# Side-chain swaps in a minibinder against a SigE family sigma factor

The binder covered a mostly helical surface of a SigE family RNA polymerase sigma factor from Micromonosporaceae, where leucines and aromatic rings lay among charged side chains, many of them arginines. Every structure and binding effect described here was computed, and none was measured.

Target sequence: MPMSQDDEFREFVTVRMDRWRRTAFLLSRDWHAADDLVSIMVGKLYWHWAKVSRAGNPEAFAQRVLTRTWLDERRRPWSRERASARLPEPSGSWASLGSSHSPQARVDDRAQLDELLGSLGPRQRAVLVLRFYLNHSVEETADLLGISVGTVKSQSARALEALRQLAASGDQR

Starting binder, 75 residues: MRLPDLTDDELDALSGDELQALLRSPENRRGFAEAVDAIADGNETPEARREIFAYLLGIPFELDEARREDERRAA

Here is the predicted structure of the unmutated complex.
């Protein structure tokens, strides 16, 4: 049964949509932004689908497109219009590492996860996701984000330590 | 049950409650903390990377469940 290229594309996207949304949420911490990222990525995949489906690894291409779509959104302040909605990364981006209110004192577990994710700056989240969720090397991550290898390593260490403290925080010691 | 020992299919099949229980269990918390220490010390093994991956897989699922529950209550 010859499935059309549109049918193959639709099936490829449908099977993977949920994971892509979760990846985009880890990056953006905003379900609306995550859905926008995935929508943009799907459009780019569609535009290239004839070539991608012949390349033999459309999943790897999809991961690259998601990463590049995220990077384009991060660089959009110089692209003008979207940057004015809210101060996109003033003091709250990667500069705010500390926990806001010692959430370990009296919080439920879902509030802890949301607060932890919010305590990571966007660069820390990007490094964490690219290095460990999408399995990019330190060098690939540095190249994709436009930062030094040293910065990738230091941001990775900071992000992992924050996650480690959450994982161990059942004991406030 | 150790999260890094599950296959990708088994991880994807966990309910939100099951994943939460595993993420909070002392053995998985300890394993994750040890993986972070190993990577910080330059000993980035496939096992340590699997620990980190499994933990990250769970975060968006938990937050999405909370969002869906809030939407059901608002309806």
């Amino acid at each position: 049964m010859p499935m059309s290229q549109d049918d193959e594309f639709r099936e490829f996207v449908t099977v993977r949509m949920d994971r892509w949304r979760r990846t985009a949420f880890l990056l953006s911490r905003d379900w609306h932004a995550a859905d926008d990222l995935v929508s943009i990525m799907v459009g780019k995949l569609y535009w290239h689908w004839a070539k991608v489906s012949r390349a033999g690894n459309p999943e790897a291409f999809a991961q690259r497109v998601l990463t590049r779509t995220w990077l384009d959104e991060r660089r959009r302040p110089w692209s003008r219009e979207r940057a004015s909605a809210r101060l996109p990364e003033p003091s709250g981006s990667w500069a705010s590492l500390g926990s806001s209110h010692s959430p370990q004192a009296r919080v439920d577990d879902r509030a802890q996860l949301d607060e932890l994710l919010g305590s990571l700056g966007p660069r820390q989240r990007a490094v964490l996701v690219l290095r460990f969720y999408l399995n990019h090397s330190v060098e690939e991550t540095a190249d994709l984000l436009g930062i030094s290898v040293g910065t990738v390593k230091s941001q990775s260490a900071r992000a992992l330590e924050a996650l480690r403290q959450l994982a161990a925080s059942g004991d406030q010691r | 049950m150790r999260l890094p020992d599950l296959t990708d299919d088994e991880l994807d099949a966990l309910s939100g409650d099951e994943l939460q229980a595993l993420l909070r269990s002392p053995e998985n918390r300890r394993g994750f903390a040890e993986a972070v220490d190993a990577i910080a010390d330059g000993n980035e093994t496939p096992e340590a990377r699997r620990e980190i991956f499994a933990y990250l897989l769970g975060i968006p699922f938990e937050l999405d469940e909370a969002r869906r529950e809030d939407e059901r209550r608002a309806a």

In the starting model, binder helix 3 lay against target Leu160, Leu163, Arg164 and Ala167, while helix 4 ran from target Phe132 and Tyr133 to Phe25 and Trp31. Each variant was built on and compared with the reference, the best design up to that point.

1. Together, p.Phe32Tyr, p.Leu63Gly and p.Ala66Lys were expected to weaken the complex, and the start remained the reference. Binder Phe32 had rested on target Leu163, Arg164 and Ala167, and Leu63 on target Phe25 and Asp114, while Ala66 grazed target Arg110. The variant could not be placed reliably, so no new contacts could explain the loss.

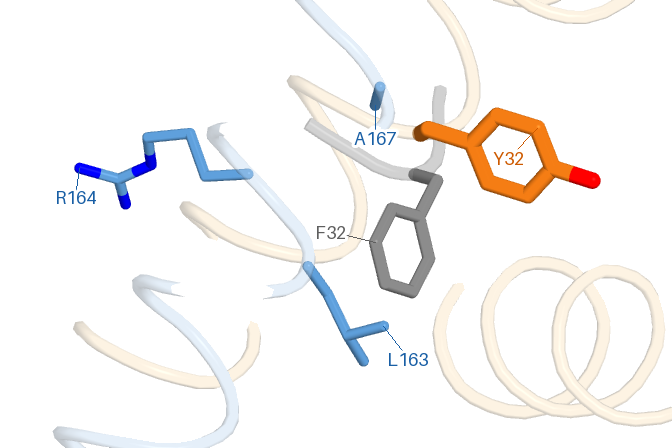
The p.Phe32Tyr swap, with the old side chain in gray, the new in orange, and target Leu163, Arg164 and Ala167 in blue. The close-ups each come from a single predicted structure, whose polar contacts are dashed; the text goes by what most predictions agree on, which may be fewer bonds.

2. Carrying p.Pro60Val, the design was predicted to be a far stronger binder, and it became the reference. The proline had touched target Arg22, Phe25, Leu26 and Trp31; valine kept Arg22 and Leu26, and binder Glu62 gained a salt bridge to target Arg110. Proline lacks the amide hydrogen that a helix uses for backbone bonding, so the gain plausibly came from a better-formed helix 4.

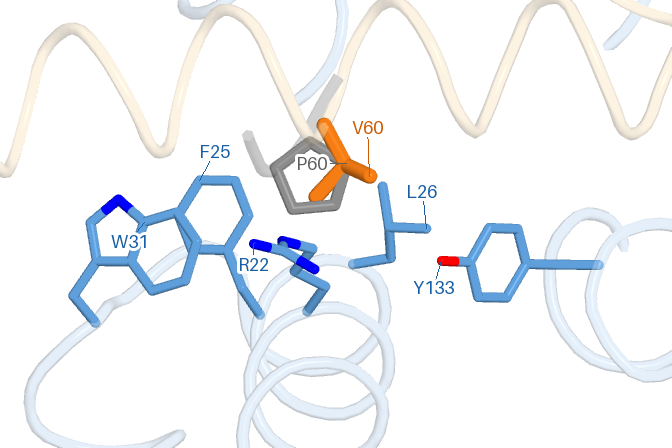
The p.Pro60Val swap with target Arg22, Phe25, Leu26 and Trp31.

3. The swaps p.Val36Leu, p.Phe53Arg and p.Leu63Gly left predicted affinity about the same and were not kept. Binder Leu36 covered target Leu160 and Arg164 as valine had, and Arg53 lay along target Phe132 and Tyr133, hydrogen bonding to the latter's backbone. Binder Gly63 traded packing against target Phe25 and Leu113 for a backbone hydrogen bond to Trp31. Gains and losses may have cancelled.

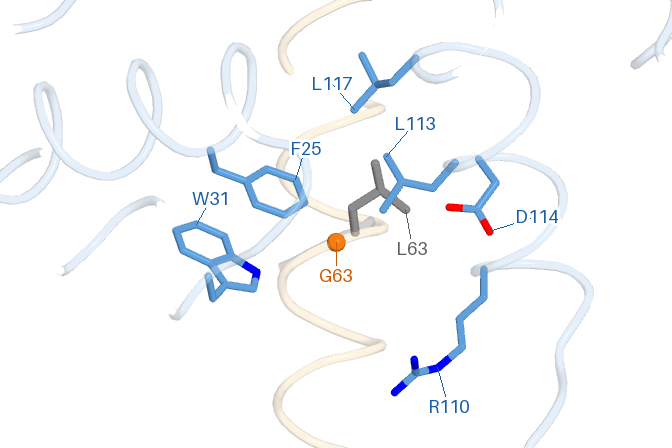
The p.Leu63Gly swap with target Phe25, Trp31 and Leu113.

4. The computed effect of p.Arg29Tyr, p.Leu63Val and p.Glu69Asp on binding was a large reduction, and the reference stood. Binder Arg29 had paired with target Asp171, and Glu69 with target Arg110; neither replacement held a lasting contact. Binder Val63 still reached target Phe25, but the binder shifted. The lost salt bridges seemed the likelier cause, since even glycine at position 63 had been tolerated in one combination.

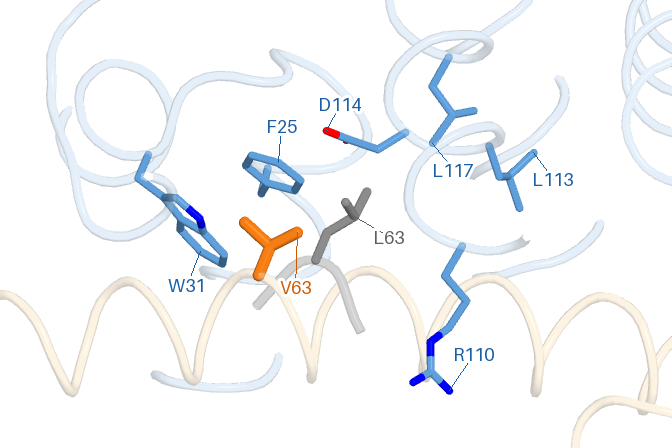
The p.Leu63Val swap with target Phe25, Trp31 and Leu113.

5. With p.Arg29Thr, p.Phe32Met and p.Leu56Val, modelled binding suffered badly, and the set was dropped. Binder Thr29 touched target Ala167 but lacked arginine's bonds to Asp171 and the Gly170 backbone. Binder Met32 kept the ring's partners, while Val56 left target Leu128 for Leu26 and Leu163. Both variants lacking Arg29 had fallen sharply, which suggested a role for it without isolating one.

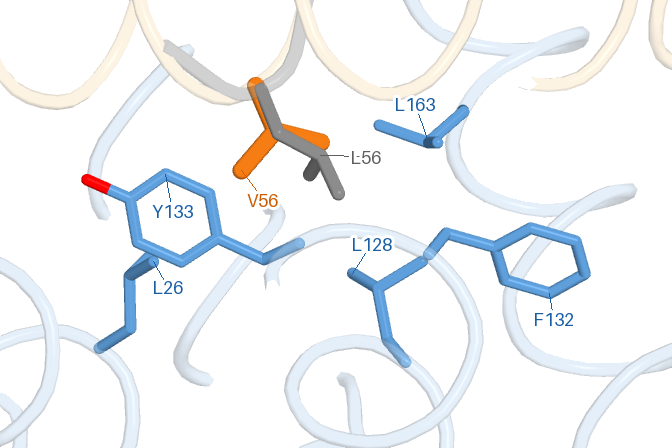
The p.Leu56Val swap with target Leu26, Leu128, Tyr133 and Leu163.

6. Once p.Asp12Glu, p.Ala40Arg and p.Glu62Ala were in the sequence, predicted affinity was higher, and this became the reference. Where alanine had made no stable contact, binder Arg40 reached target Ala157 and paired with Glu161, although close to the positive Arg164. Binder positions 12 and 62 gave up salt bridges to target Arg22 and Arg110, respectively. The new pairing may have outweighed those losses, but no swap was tried alone.

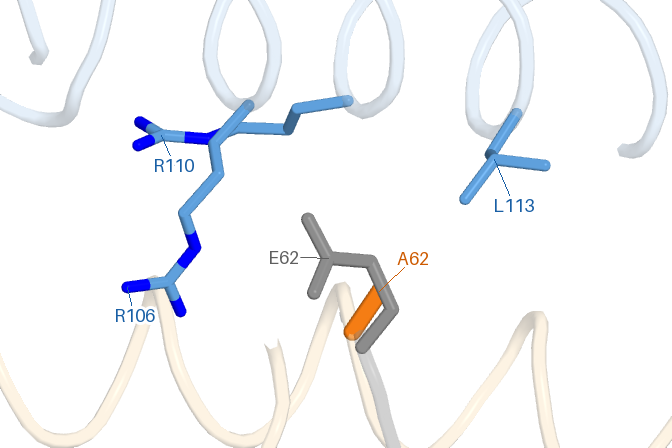
The p.Glu62Ala swap with target Arg106, Arg110 and Leu113.

7. Together, p.Leu57Ala, p.Ala66Asp and p.Glu71Arg were expected to leave the complex essentially unchanged, and the reference stood. Binder Asp66 and Arg71 formed salt bridges with target Arg110 and Asp18, while Ala57 kept little of leucine's contact with target Tyr133. Exposed ion pairs often yield little because water competes for them, and here they may only have offset the lost packing.

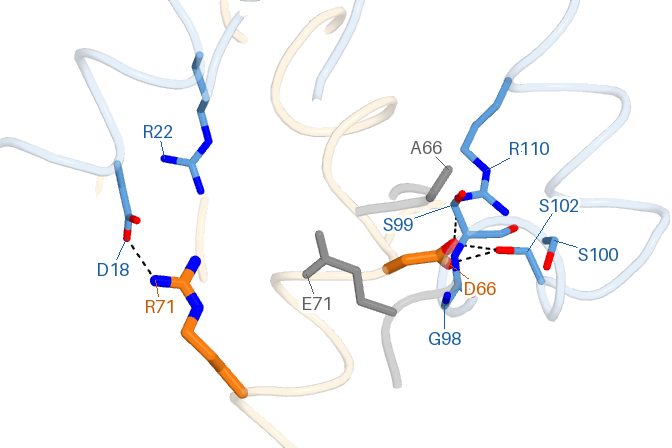
The p.Ala66Asp and p.Glu71Arg swaps with target Asp18, Arg22 and Arg110.

8. The swaps p.Ile39Val, p.Leu56Ile and p.Asp64Glu boosted predicted affinity, and all were carried into the reference. Binder Ile56 added target Leu26 to Leu128 and Tyr133. Binder Val39 stayed on target Phe132 and Leu160, and Glu64 kept the salt bridge to target Arg22. Elsewhere, binder Leu23 and Arg24 settled against the target loop at Trp94 and Ala95, so the benefit may have been spread across the interface.

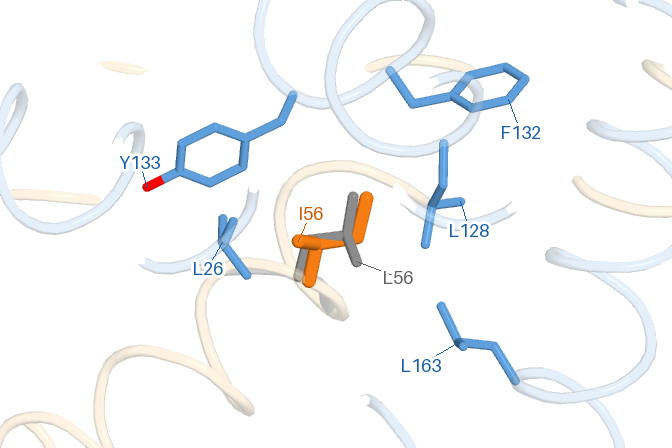
The p.Leu56Ile swap with target Leu26, Leu128 and Tyr133.

9. Carrying p.Arg49Leu, p.Phe53Trp and p.Ala66Tyr, the design was predicted to bind more weakly and was set aside. Binder Arg49 had hydrogen bonded to target Asn135 and the Phe132 backbone; leucine could only lean on Phe132. Binder Trp53 stayed on target Tyr133, and Tyr66 met target Arg106 and Arg110. The larger rings apparently could not repay the lost polar bonds.

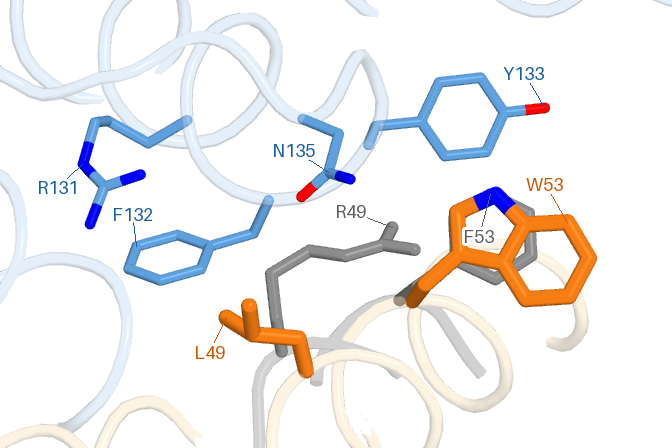
The p.Arg49Leu and p.Phe53Trp swaps with target Phe132, Tyr133 and Asn135.

10. The computed effect of p.Asp37Glu, p.Ile56Leu and p.Arg67His on binding was roughly neutral, and none was kept. Binder Glu37 lost the salt bridge to target Arg164, and His67 exchanged one with target Asp35 for a hydrogen bond to Arg21, perhaps easing charge repulsion. Binder Leu56 touched target Phe132 in place of Leu26. This tolerated reversal cautioned against crediting Ile56 alone for variant 8.

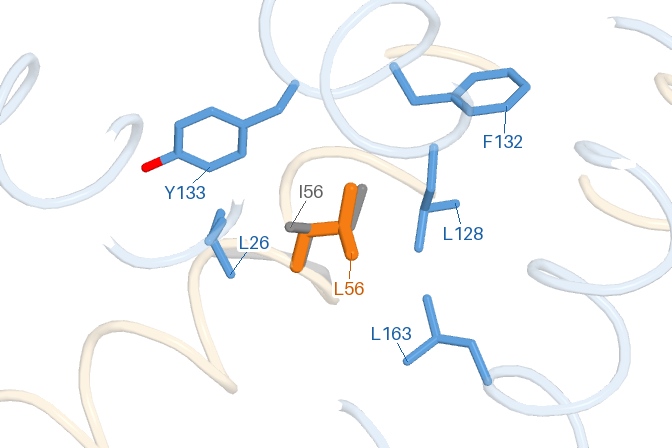
The p.Ile56Leu swap with target Leu26, Leu128, Phe132 and Tyr133.

11. With p.Tyr55Phe, modelled binding was practically unaffected, and tyrosine stayed. Without its hydroxyl, the binder's ring left target Trp94 for Leu163, Leu166 and Ala167. One hydrophobic resting place seemed about as good as the other.

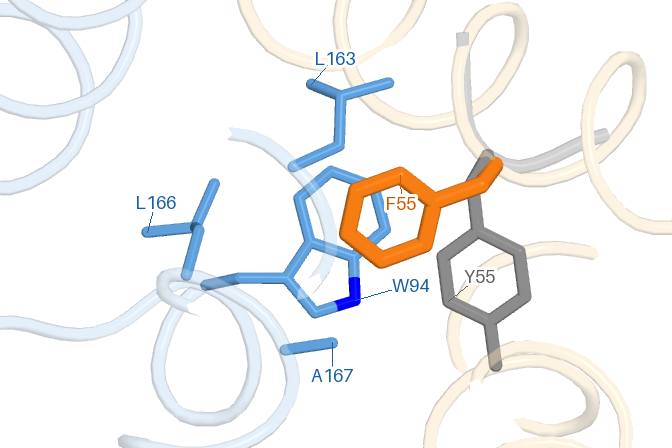
The p.Tyr55Phe swap with target Trp94, Leu163, Leu166 and Ala167.

12. Once p.Arg40Met, p.Arg49Glu and p.Phe53Tyr were in the sequence, predicted affinity was lower, and the reference stood. Binder Met40 lay on target Ala157 and Tyr53 on target Tyr133, but Glu49 only brushed target Arg131, Phe132 and Asn135. As in variant 9, the missing arginine hydrogen bonds offered an explanation, though position 53 changed both times too.

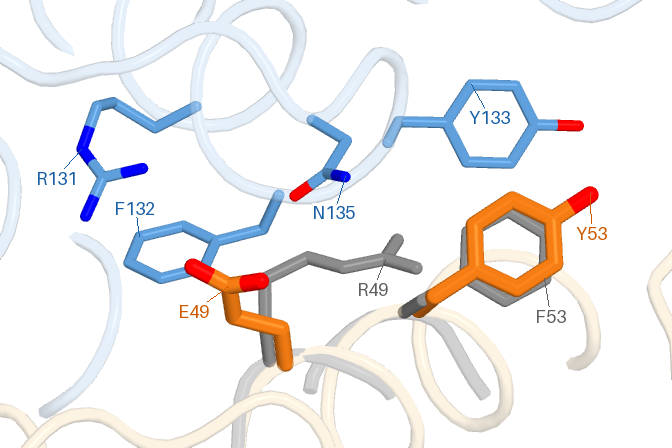
The p.Arg49Glu and p.Phe53Tyr swaps with target Arg131, Phe132, Tyr133 and Asn135.

13. Together, p.Glu12Tyr, p.Arg24Tyr and p.Arg67Trp were expected to weaken the complex and were dropped. Binder positions 12 and 67 lost salt bridges to target Arg19 and Asp35. Binder Arg24 had lain across target Trp94 and Ala95 and bonded to the Leu97 backbone, whereas tyrosine bonded to target Gln112. The binder moved, perhaps because several anchors went at once.

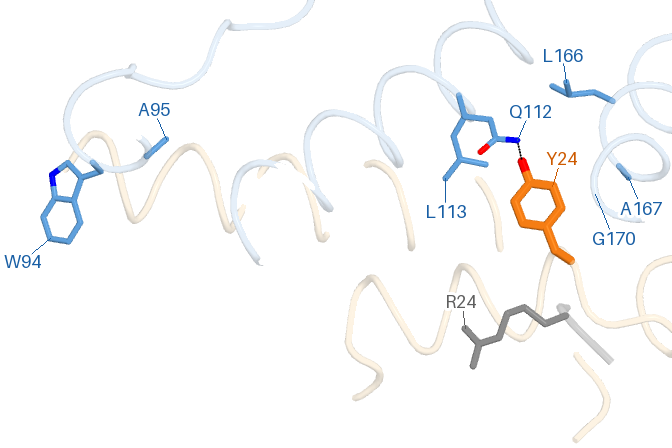
The p.Arg24Tyr swap with target Trp94, Ala95 and Gln112.

14. Carrying p.Asp8Phe, p.Arg24Pro and p.Ile52Leu, the design was predicted to bind far more weakly and was set aside. Binder Pro24 had no lasting target contact and may have distorted helix 2. Binder Leu52 kept target Phe132 but lost Leu160, while position 8 hardly touched the target before or after. Again the binder shifted, and its salt bridges to target Arg19 broke.

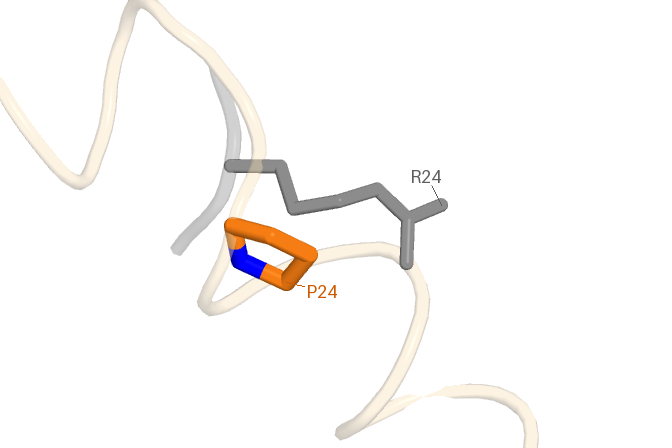
The p.Arg24Pro swap, with the old binder laid onto the new pose and no target residue near enough to draw.

15. The swaps p.Ala62Met, p.Glu64Phe and p.Ala66Glu severely compromised predicted affinity and were not kept. Binder Met62 reached target Arg110 and Leu113, and Phe64 lay against target Arg22, Phe25 and Trp31, without glutamate's salt bridge to Arg22. Binder Glu66 found no stable partner, and the binder changed position. The added hydrophobic contact may have come at the expense of charge pairing.

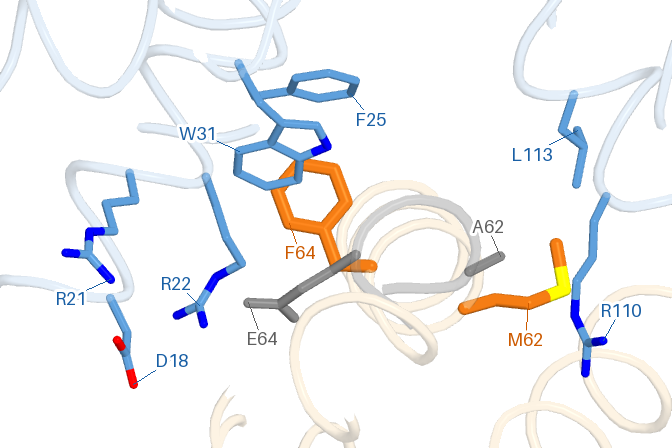
The p.Glu64Phe and p.Ala62Met swaps with target Arg22, Phe25, Trp31, Arg110 and Leu113.

The best design overall was variant 8, with a confidently modelled interface and far better predicted binding than the start. It carried p.Asp12Glu, p.Ile39Val, p.Ala40Arg, p.Leu56Ile, p.Pro60Val, p.Glu62Ala and p.Asp64Glu.

Final sequence: MRLPDLTDDELEALSGDELQALLRSPENRRGFAEAVDAVRDGNETPEARREIFAYILGIVFALEEARREDERRAA

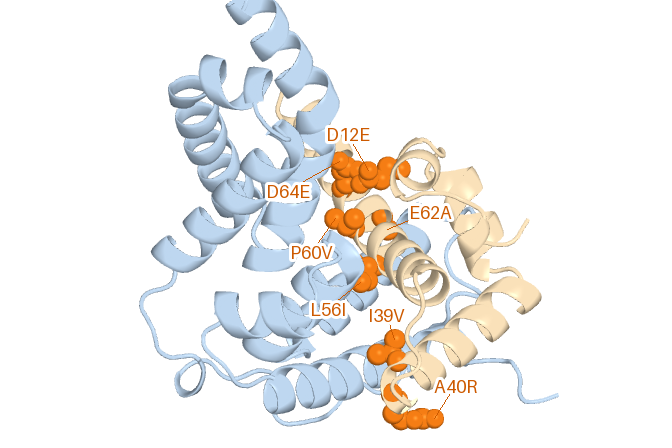
The whole final complex, with the target pale blue, the binder pale orange, and side chains that differ from the start as orange spheres.

Against this target, the predictions favored a hydrophobic face on binder helices 3 and 4. Binder Phe32, Val36, Val39 and Ile52 covered target Phe132 and the helix from Leu160 to Ala167, while isoleucine or leucine at binder position 56 met target Leu128 and Tyr133. Valine in place of proline at binder position 60, against target Arg22 and Leu26, was the only gain traced to a single swap. Binder position 55 accepted tyrosine or phenylalanine.

Around that face, on the less direct evidence of combined swaps, the predictions favored binder Arg24 and Arg49 for hydrogen bonds to the target backbone, and acidic side chains at binder positions 12 and 64 opposite target Arg19 and Arg22. They also favored keeping binder Arg29, although the final contacts did not explain why. They argued against prolines in the contacting helices and against trading these charged anchors for hydrophobic bulk.